Recognition of the Veg Protein by a Helical Minibinder

The target is Veg, a small bacterial protein; the sequence shown may be one domain of it. Its partner here is a minibinder of 94 residues. Every structure and every verdict on binding below was computed, and nothing was measured.

Target sequence (Veg): MARNALLDIKRSLDGHIGERILLKANGGRRKTVERSGILEETYPSVFVVKLDDDQLFERVSYSYADILTETVELTVCRENEHIRITFVQQ

Starting binder sequence: GEEEELRLEGMLDFLVDFAFLMLGYYDPDIAEYEEEVERIVEEEEDPRRAFIRALRVLVRLYREIYEEEEDEELREELREAFEAIRRYFLEALQ

A model of the two together, with the target as the first chain:
Amino acid sequence: MARNALLDIKRSLDGHIGERILLKANGGRRKTVERSGILEETYPSVFVVKLDDDQLFERVSYSYADILTETVELTVCRENEHIRITFVQQ
Amino acid sequence: GEEEELRLEGMLDFLVDFAFLMLGYYDPDIAEYEEEVERIVEEEEDPRRAFIRALRVLVRLYREIYEEEEDEELREELREAFEAIRRYFLEALQ
């Protein structure tokens, strides 16, 4: 059930609110875009990232479906490790 | 000025995307509402009025989804989702 897979991804992110993350988004016909920021909040279907740049109010949101389909790759960046957030059905 | 208008346009773009991702999770049949908001963003020259008009469309969508949802847990989730949307919209107007 797709709803359960999305909730599993959300649970993987819940413990990382406030942590630094790296996003690698495939823009289809566009080049892959890399962004970094802070995982600000997780909602049932969407997470919000506050980006690192100097612009106020600059946020992006992505769905957990974007992670599930690997359209967006999310890595949690800690002191001595990087943790890739993914869903593997098996 | 022009700088403020560009900032508000960027903020509105984020908020509209966020709102429809949030609400579309509960009801995927939202295309008419998306088209209405797109027309508002395109036609309205006053960015603050565009924010208010877009929020009003989102209120109507939220009500439709909420009134049709019978699962109490989903109704609570939906209420919290819309509260987050409303908060972002109102904060952007300050």

The site on the target combines strand residues (Glu40, Val46, Val48, Arg59, Val60, Ser61, Tyr62), loop residues (Tyr43, Pro44, Ser45, Leu56, Phe57) and two helical residues, Arg3 and Leu6. It therefore offers a greasy valine surface edged by polar and charged groups. In the starting model, helix 1 of the binder supplied Phe14, Phe18, Leu21, Met22 and Tyr25, while helix 4 supplied Ala84 and Tyr88. Each design below was compared with the template, the best design up to that point.

1. Following Y25H + F51I, binding to the target was predicted to be enhanced, and the design became the template. In helix 1, Tyr25 had hydrogen-bonded to target Arg3 and rested against Arg3, Pro44 and Ser45; His25 kept only the contact with Ser45. Residue 51, in helix 3, had no steady contact with the target before or after. The contacts do not explain a gain that came with fewer interactions, and the two substitutions were not separated.

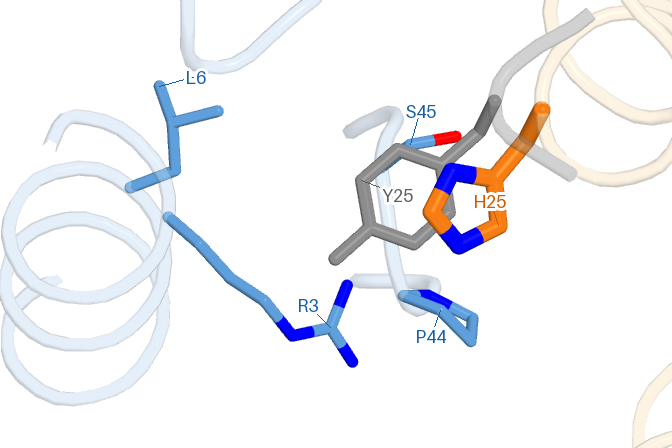
Close-up of Y25H, with the old side chain in gray, the new one in orange and target residues Arg3, Leu6, Pro44 and Ser45 in blue. Each close-up shows one of several predicted models, with close polar atoms joined by dashes; the text follows the consensus of the predictions, so the two can differ.

2. What F14S + R87I does to predicted binding is weaken it, by a large margin, so the template stood. Phe14, in helix 1, had lain against target Val48, Arg59, Val60 and Ser61, and Arg87, in helix 4, had hydrogen-bonded to Tyr43. The variant's placement on the target could not be predicted with confidence, so its new contacts are unknown. Serine is probably too small and polar to replace an aromatic ring on this surface, though the loss of Arg87 may have contributed.

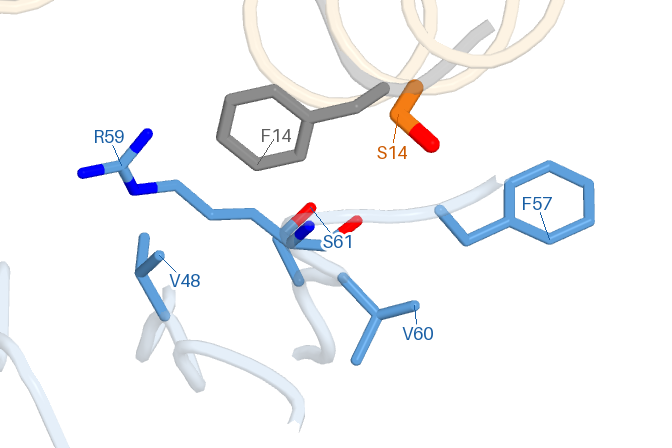
Close-up of F14S, laid onto the earlier design's pose, with target residues Val48, Phe57, Arg59, Val60 and Ser61.

3. Grafting R7T + F14L onto the template greatly loosened its predicted grip on the target, and the template was retained. Arg7, near the start of helix 1, had made only a marginal contact with target Glu58, whereas Phe14 covered Val48, Arg59, Val60 and Ser61. Again no reliable placement emerged. Leucine is greasy but smaller than phenylalanine and lacks its ring, which may matter here; the simultaneous loss of Arg7's positive charge leaves the cause open.

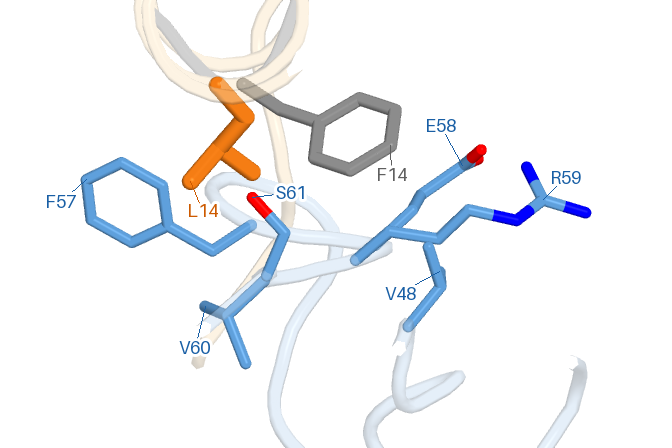
Close-up of F14L, laid onto the earlier design's pose, with target residues Val48, Phe57, Glu58, Arg59, Val60 and Ser61.

4. Computed L6I + M22F vs. the template; predicted outcome negative for binding, and the template did not change. Both positions are in helix 1. Leu6 had touched target Leu56, a contact that Ile6 did not hold steadily. Met22 had rested on Tyr43 and Val46, and Phe22 kept both while adding Pro44. The extra contact evidently did not compensate; the rigid ring may fit less well than flexible methionine, but the lost Leu56 contact is an equally good candidate.

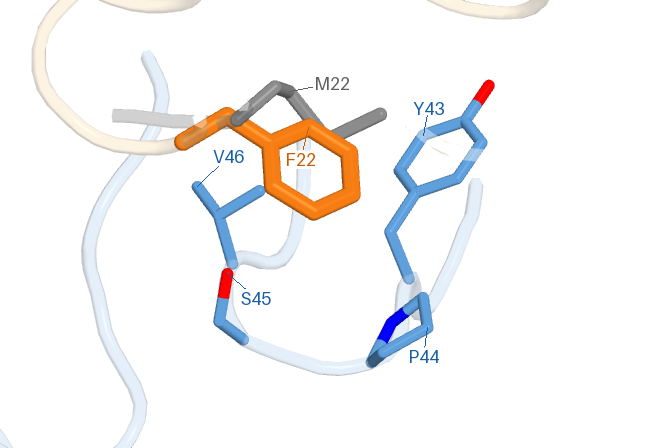
Close-up of M22F, with target residues Tyr43, Pro44, Ser45 and Val46.

5. H25S — predicted call: better. This single substitution in helix 1 became the template. His25 had lain against target Ser45, and the much smaller Ser25 only grazed it. The gain therefore belongs to this exchange, but the contacts do not account for it. At most, they suggest that little bulk was needed at this point.

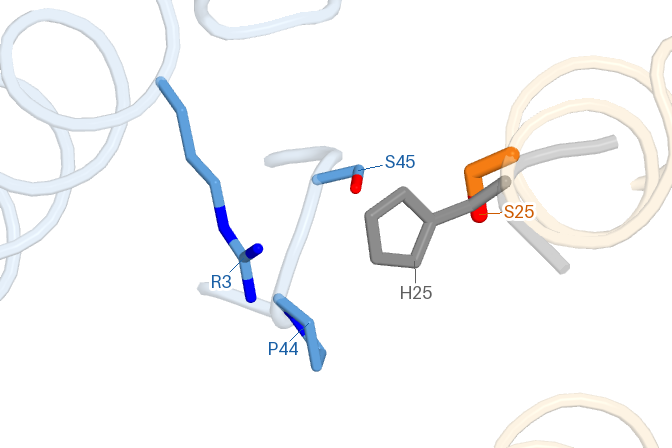
Close-up of H25S, with target residues Arg3, Pro44 and Ser45.

6. Following F18L + L21K + I52R, binding to the target was predicted to be enhanced, and the design was carried forward. In helix 1, Phe18 had covered target Tyr43, Val46, Val48 and Ser61, while Leu18 touched only the last three, and lightly. Leu21 had sat on Val46, Ser61 and Tyr62; Lys21 kept Val46 and hydrogen-bonded to the backbone of Ser61. The binder's Asp17 also gained a hydrogen bond to Ser61. Residue 52, in helix 3, had no steady contact either way. New polar contacts at Ser61 may have outweighed the lost greasy ones, but the three substitutions were not tested apart.

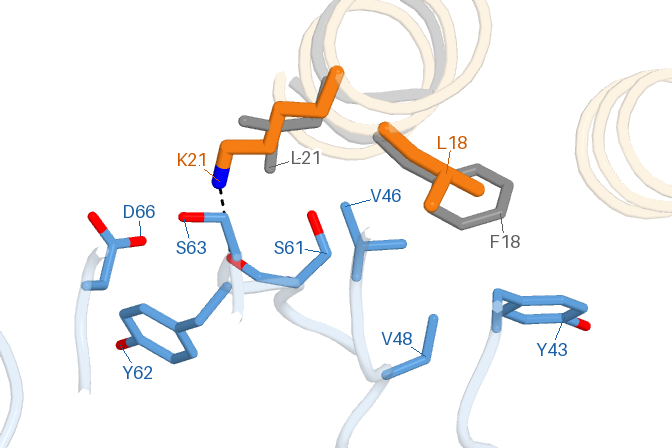
Close-up of F18L and L21K, with target residues Tyr43, Val46, Val48, Ser61, Tyr62, Ser63 and Asp66.

7. What F14Y + S25N does to predicted binding is weaken it severely, and the template was kept. In helix 1, Tyr14 retained the contacts with target Arg59 and Val60 but lost Val48. Ser25, which in the template hydrogen-bonded to Ser45, gave way to an asparagine that merely rested against it, while the backbone of the binder's Lys21 gained a hydrogen bond to Ser45. Tyrosine's added hydroxyl may be unwelcome beside the valines, although Asn25 could share the blame.

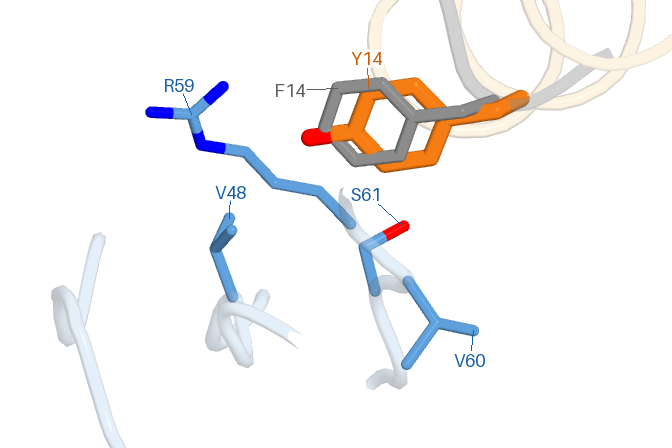
Close-up of F14Y, with target residues Val48, Arg59, Val60 and Ser61.

8. Grafting S25H onto the template left its predicted grip on the target essentially unchanged, and the template stayed in place. In helix 1, Ser25's hydrogen bond to target Ser45 was exchanged for a packing contact by His25, and the binder's Lys21 now hydrogen-bonded to Ser61. These changes may simply have balanced. The reverse exchange had helped earlier, but before residues 18, 21 and 52 were altered, so the preference at 25 appears to depend on its surroundings.

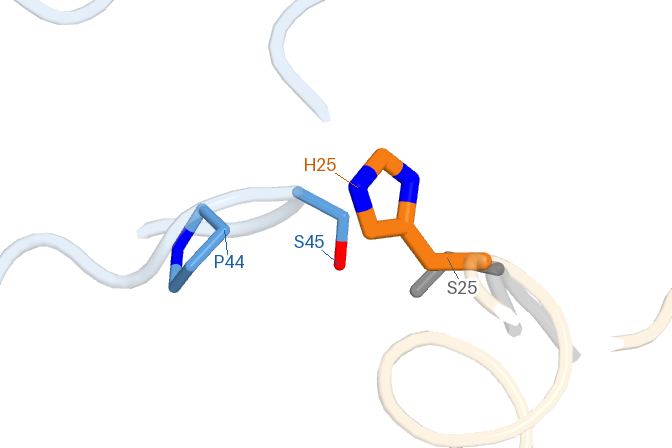
Close-up of S25H, with target residues Pro44 and Ser45.

9. Computed G10N + K21H + M22L vs. the template; predicted outcome strongly negative for binding, and the template held. All three lie in helix 1. Gly10 had only brushed target Phe57, and Asn10 hydrogen-bonded to the backbone of Leu56. His21 kept Val46 and bonded to Ser61. Leu22, however, lost Met22's contacts with Tyr43 and Val46, grazing Pro44 and Ser45 instead, and the binder's Tyr88 left Arg59. New contacts at Leu56 and Phe57 did not rescue the design. Leucine's shorter side chain may be part of the reason, but no single substitution can be singled out.

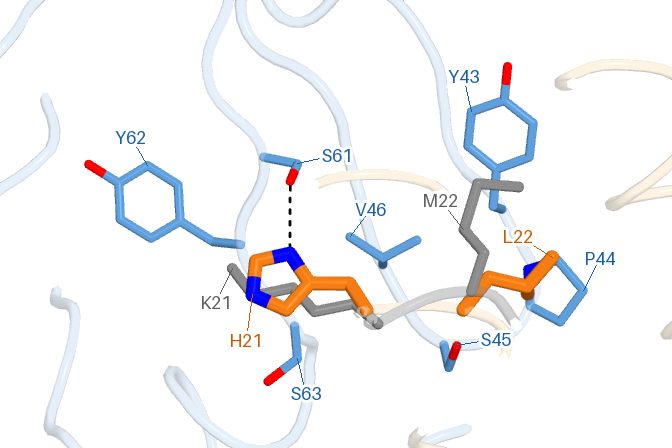
Close-up of K21H and M22L, with target residues Tyr43, Pro44, Ser45, Val46, Ser61, Tyr62 and Ser63.

10. S25H + A81D — predicted call: better. This design became the template. His25 again lay against target Ser45. In helix 4, Ala81 had made no steady contact, whereas Asp81 reached Pro44 and hydrogen-bonded to both the side chain and the backbone of Ser45. The binder's Glu73 formed a salt bridge with Arg3 and Glu80 met Pro44, while contacts from Asp17, Lys21 and Tyr88 were lost. Because S25H alone had made no difference in this same template, the gain most likely came from A81D, whose polar side chain suits Ser45.

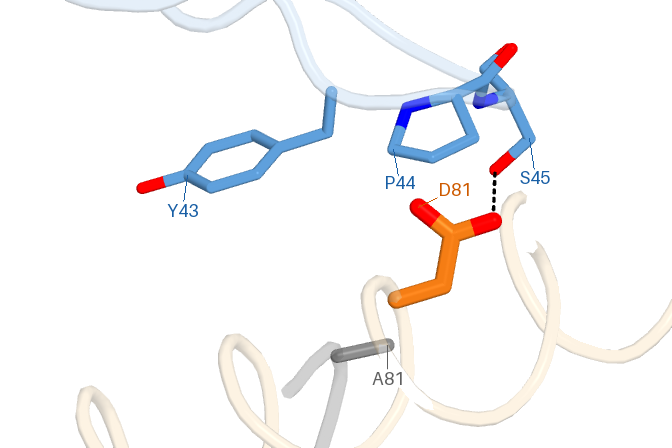
Close-up of A81D, with target residues Tyr43, Pro44 and Ser45.

11. Following F14K + H25F + L74V, binding to the target was predicted to be greatly reduced, and the template remained. In helix 1, Phe14 had covered target Val48, Arg59 and Val60; Lys14 turned to a salt bridge with Asp54 and a contact with Phe57. Phe25 still touched Ser45, and Val74, in helix 4, still only grazed Arg3, though the binder's Glu73 lost its salt bridge there. A charged side chain probably could not replace the ring against the valines, but three changes came together.

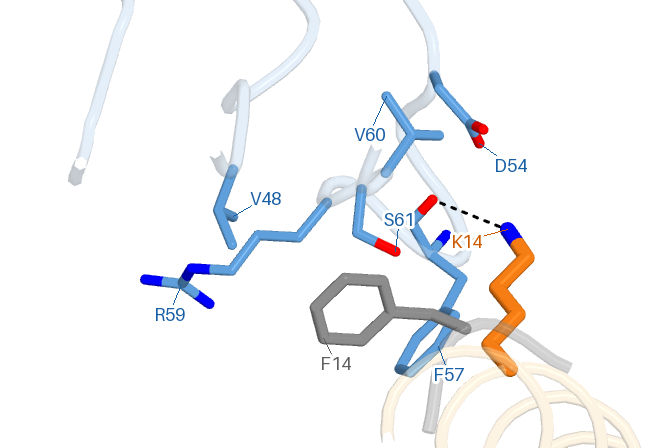
Close-up of F14K, with target residues Val48, Asp54, Phe57, Arg59, Val60 and Ser61.

12. What D81L + A84F does to predicted binding is weaken it, and heavily, so the template was unchanged. Both residues are in helix 4. Leu81 rested on target Tyr43 and Pro44 but gave up Asp81's hydrogen bonds to Ser45. Phe84 touched Tyr43, just as Ala84 had. The binder's Glu73 and Glu77 also lost their salt bridges with Arg3. Greasy leucine cannot replace the side-chain hydrogen bonds of aspartate, a likely cause, although the bulk added at 84 may also have hurt.

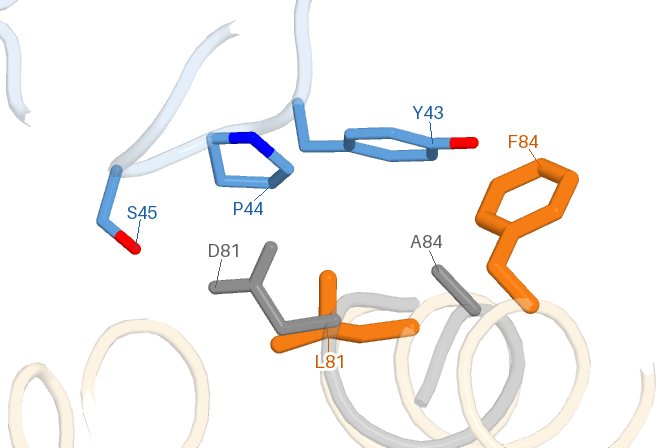
Close-up of D81L and A84F, with target residues Tyr43, Pro44 and Ser45.

13. Grafting F14V + R87Q onto the template greatly loosened its predicted grip on the target, and the template stood. Val14, in helix 1, only skimmed target Arg59, losing Val48 and Val60. Gln87, in helix 4, no longer held Arg87's hydrogen bond to Tyr43. Valine is greasy but small, so it probably left the surface poorly covered; the effect of the lost hydrogen bond cannot be separated.

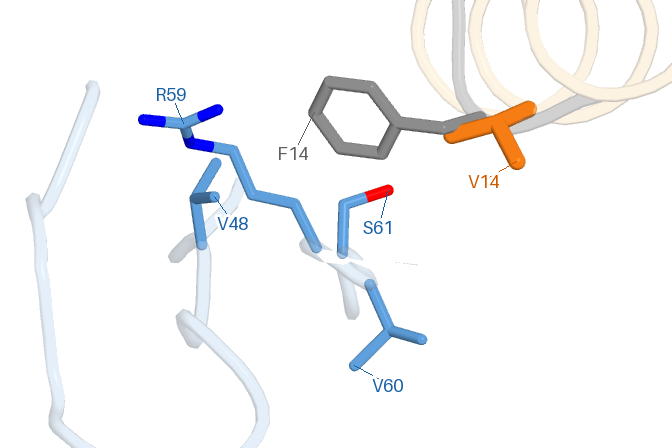
Close-up of F14V, with target residues Val48, Arg59, Val60 and Ser61.

14. Computed F14L + R87D vs. the template; predicted outcome strongly negative for binding, with the template retained. Leu14, in helix 1, also kept only a faint contact with target Arg59. In helix 4, Asp87 reversed the charge of Arg87 and made no steady contact with Tyr43. The lost aromatic coverage is a plausible reason, with the change at 87 a possible contributor.

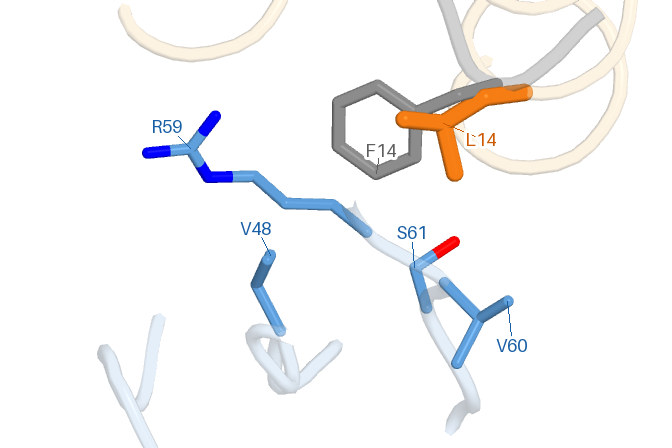
Close-up of F14L, with target residues Val48, Arg59, Val60 and Ser61.

15. D17Q + Y26R + L74I — predicted call: much worse. The template was kept. In helix 1, Gln17 grazed target Ser61 as Asp17 had, and Arg26 kept Tyr26's slight contact with Ser45 but not with Pro44. In helix 4, Ile74 lost a faint contact with Arg3, and the binder's His25 came away from Ser45. Such small losses hardly explain so large a drop.

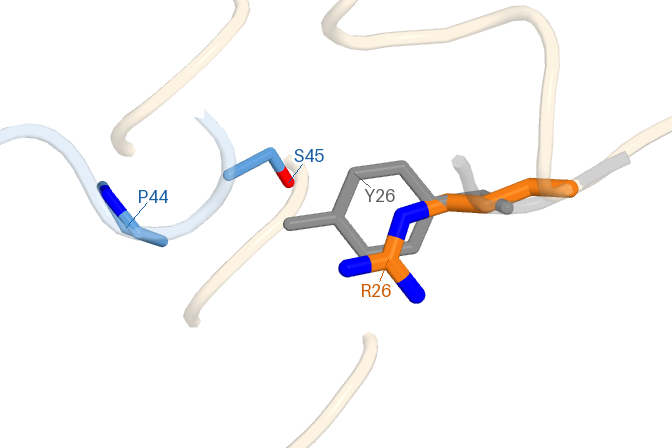
Close-up of Y26R, with target residues Pro44 and Ser45.

16. Following G10F + M22H, binding to the target was predicted to be greatly reduced, and the template was unaltered. In helix 1, Gly10 had barely met target Phe57, while Met22 lay on Tyr43 and Val46. The model gave no dependable placement for the variant. Histidine is more polar than methionine and may suit Val46 poorly, but the large ring introduced at 10 could equally have disturbed the fit.

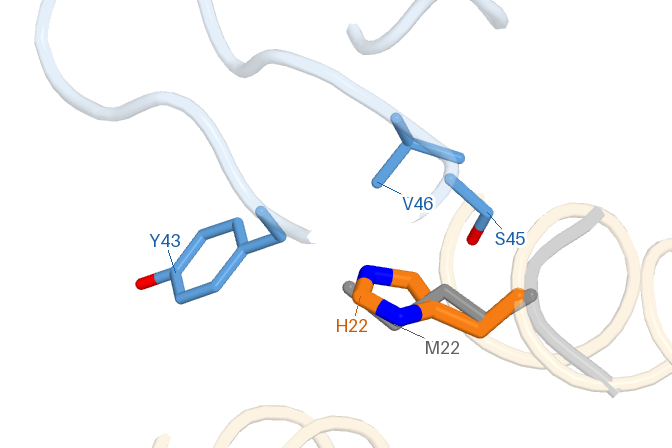
Close-up of M22H, with target residues Tyr43, Ser45 and Val46.

17. What E73D + L74M does to predicted binding is leave it about as it was, so the template stayed. Both residues are in helix 4. Asp73, one carbon shorter than Glu73, lost the salt bridge with target Arg3 and only grazed it, while Met74 made a fuller contact with Arg3 than Leu74 had. The gain and the loss may have offset each other.

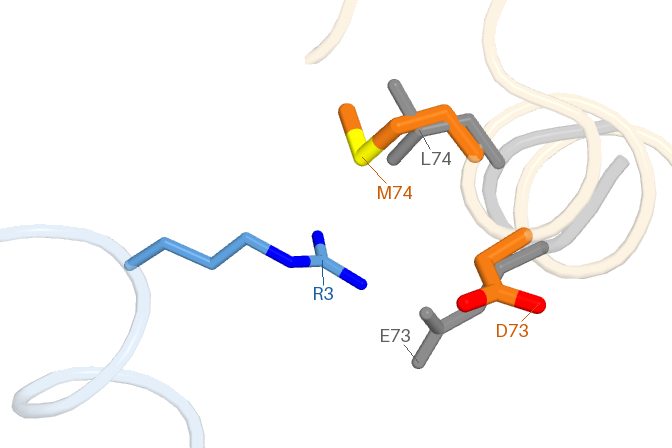
Close-up of E73D and L74M, with target residue Arg3.

The best design overall was therefore the one from paragraph 10, which carries Y25H, F18L, L21K, F51I, I52R and A81D relative to the start and is predicted to bind far better.

Final binder sequence: GEEEELRLEGMLDFLVDLAFKMLGHYDPDIAEYEEEVERIVEEEEDPRRAIRRALRVLVRLYREIYEEEEDEELREELREDFEAIRRYFLEALQ

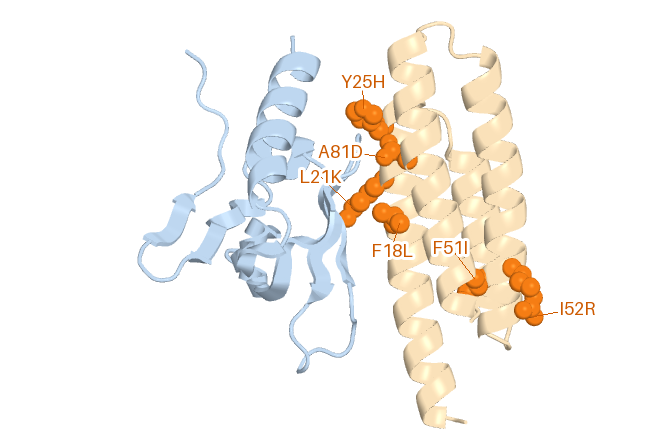
The whole final complex, with the target in pale blue, the binder in pale orange and the side chains that differ from the start as orange spheres.

What this target wants from a binder, as far as the predictions show, is a greasy centre with a polar rim. They favor phenylalanine at binder position 14, against target Val48, Arg59 and Val60: serine, leucine, valine, tyrosine and lysine all did far worse there, though always alongside other changes. They favor methionine at 22, over Tyr43 and Val46; phenylalanine, leucine and histidine each appeared in weaker designs, again in company. At the rim, aspartate at 81 is the best-supported gain, pairing with Ser45, and leucine there is best avoided. Lysine at 21 can reach the backbone of Ser61, but its own share of the benefit is unproven. Position 25 accepts serine or histidine beside Ser45. Acidic residues at 73 and 77 suit the positive charge of Arg3, although the contact from 73 seems dispensable when 74 compensates. Arginine at 87, bonded to Tyr43, is prudent to keep, since every design that lost it fared far worse, but each of those also lost Phe14.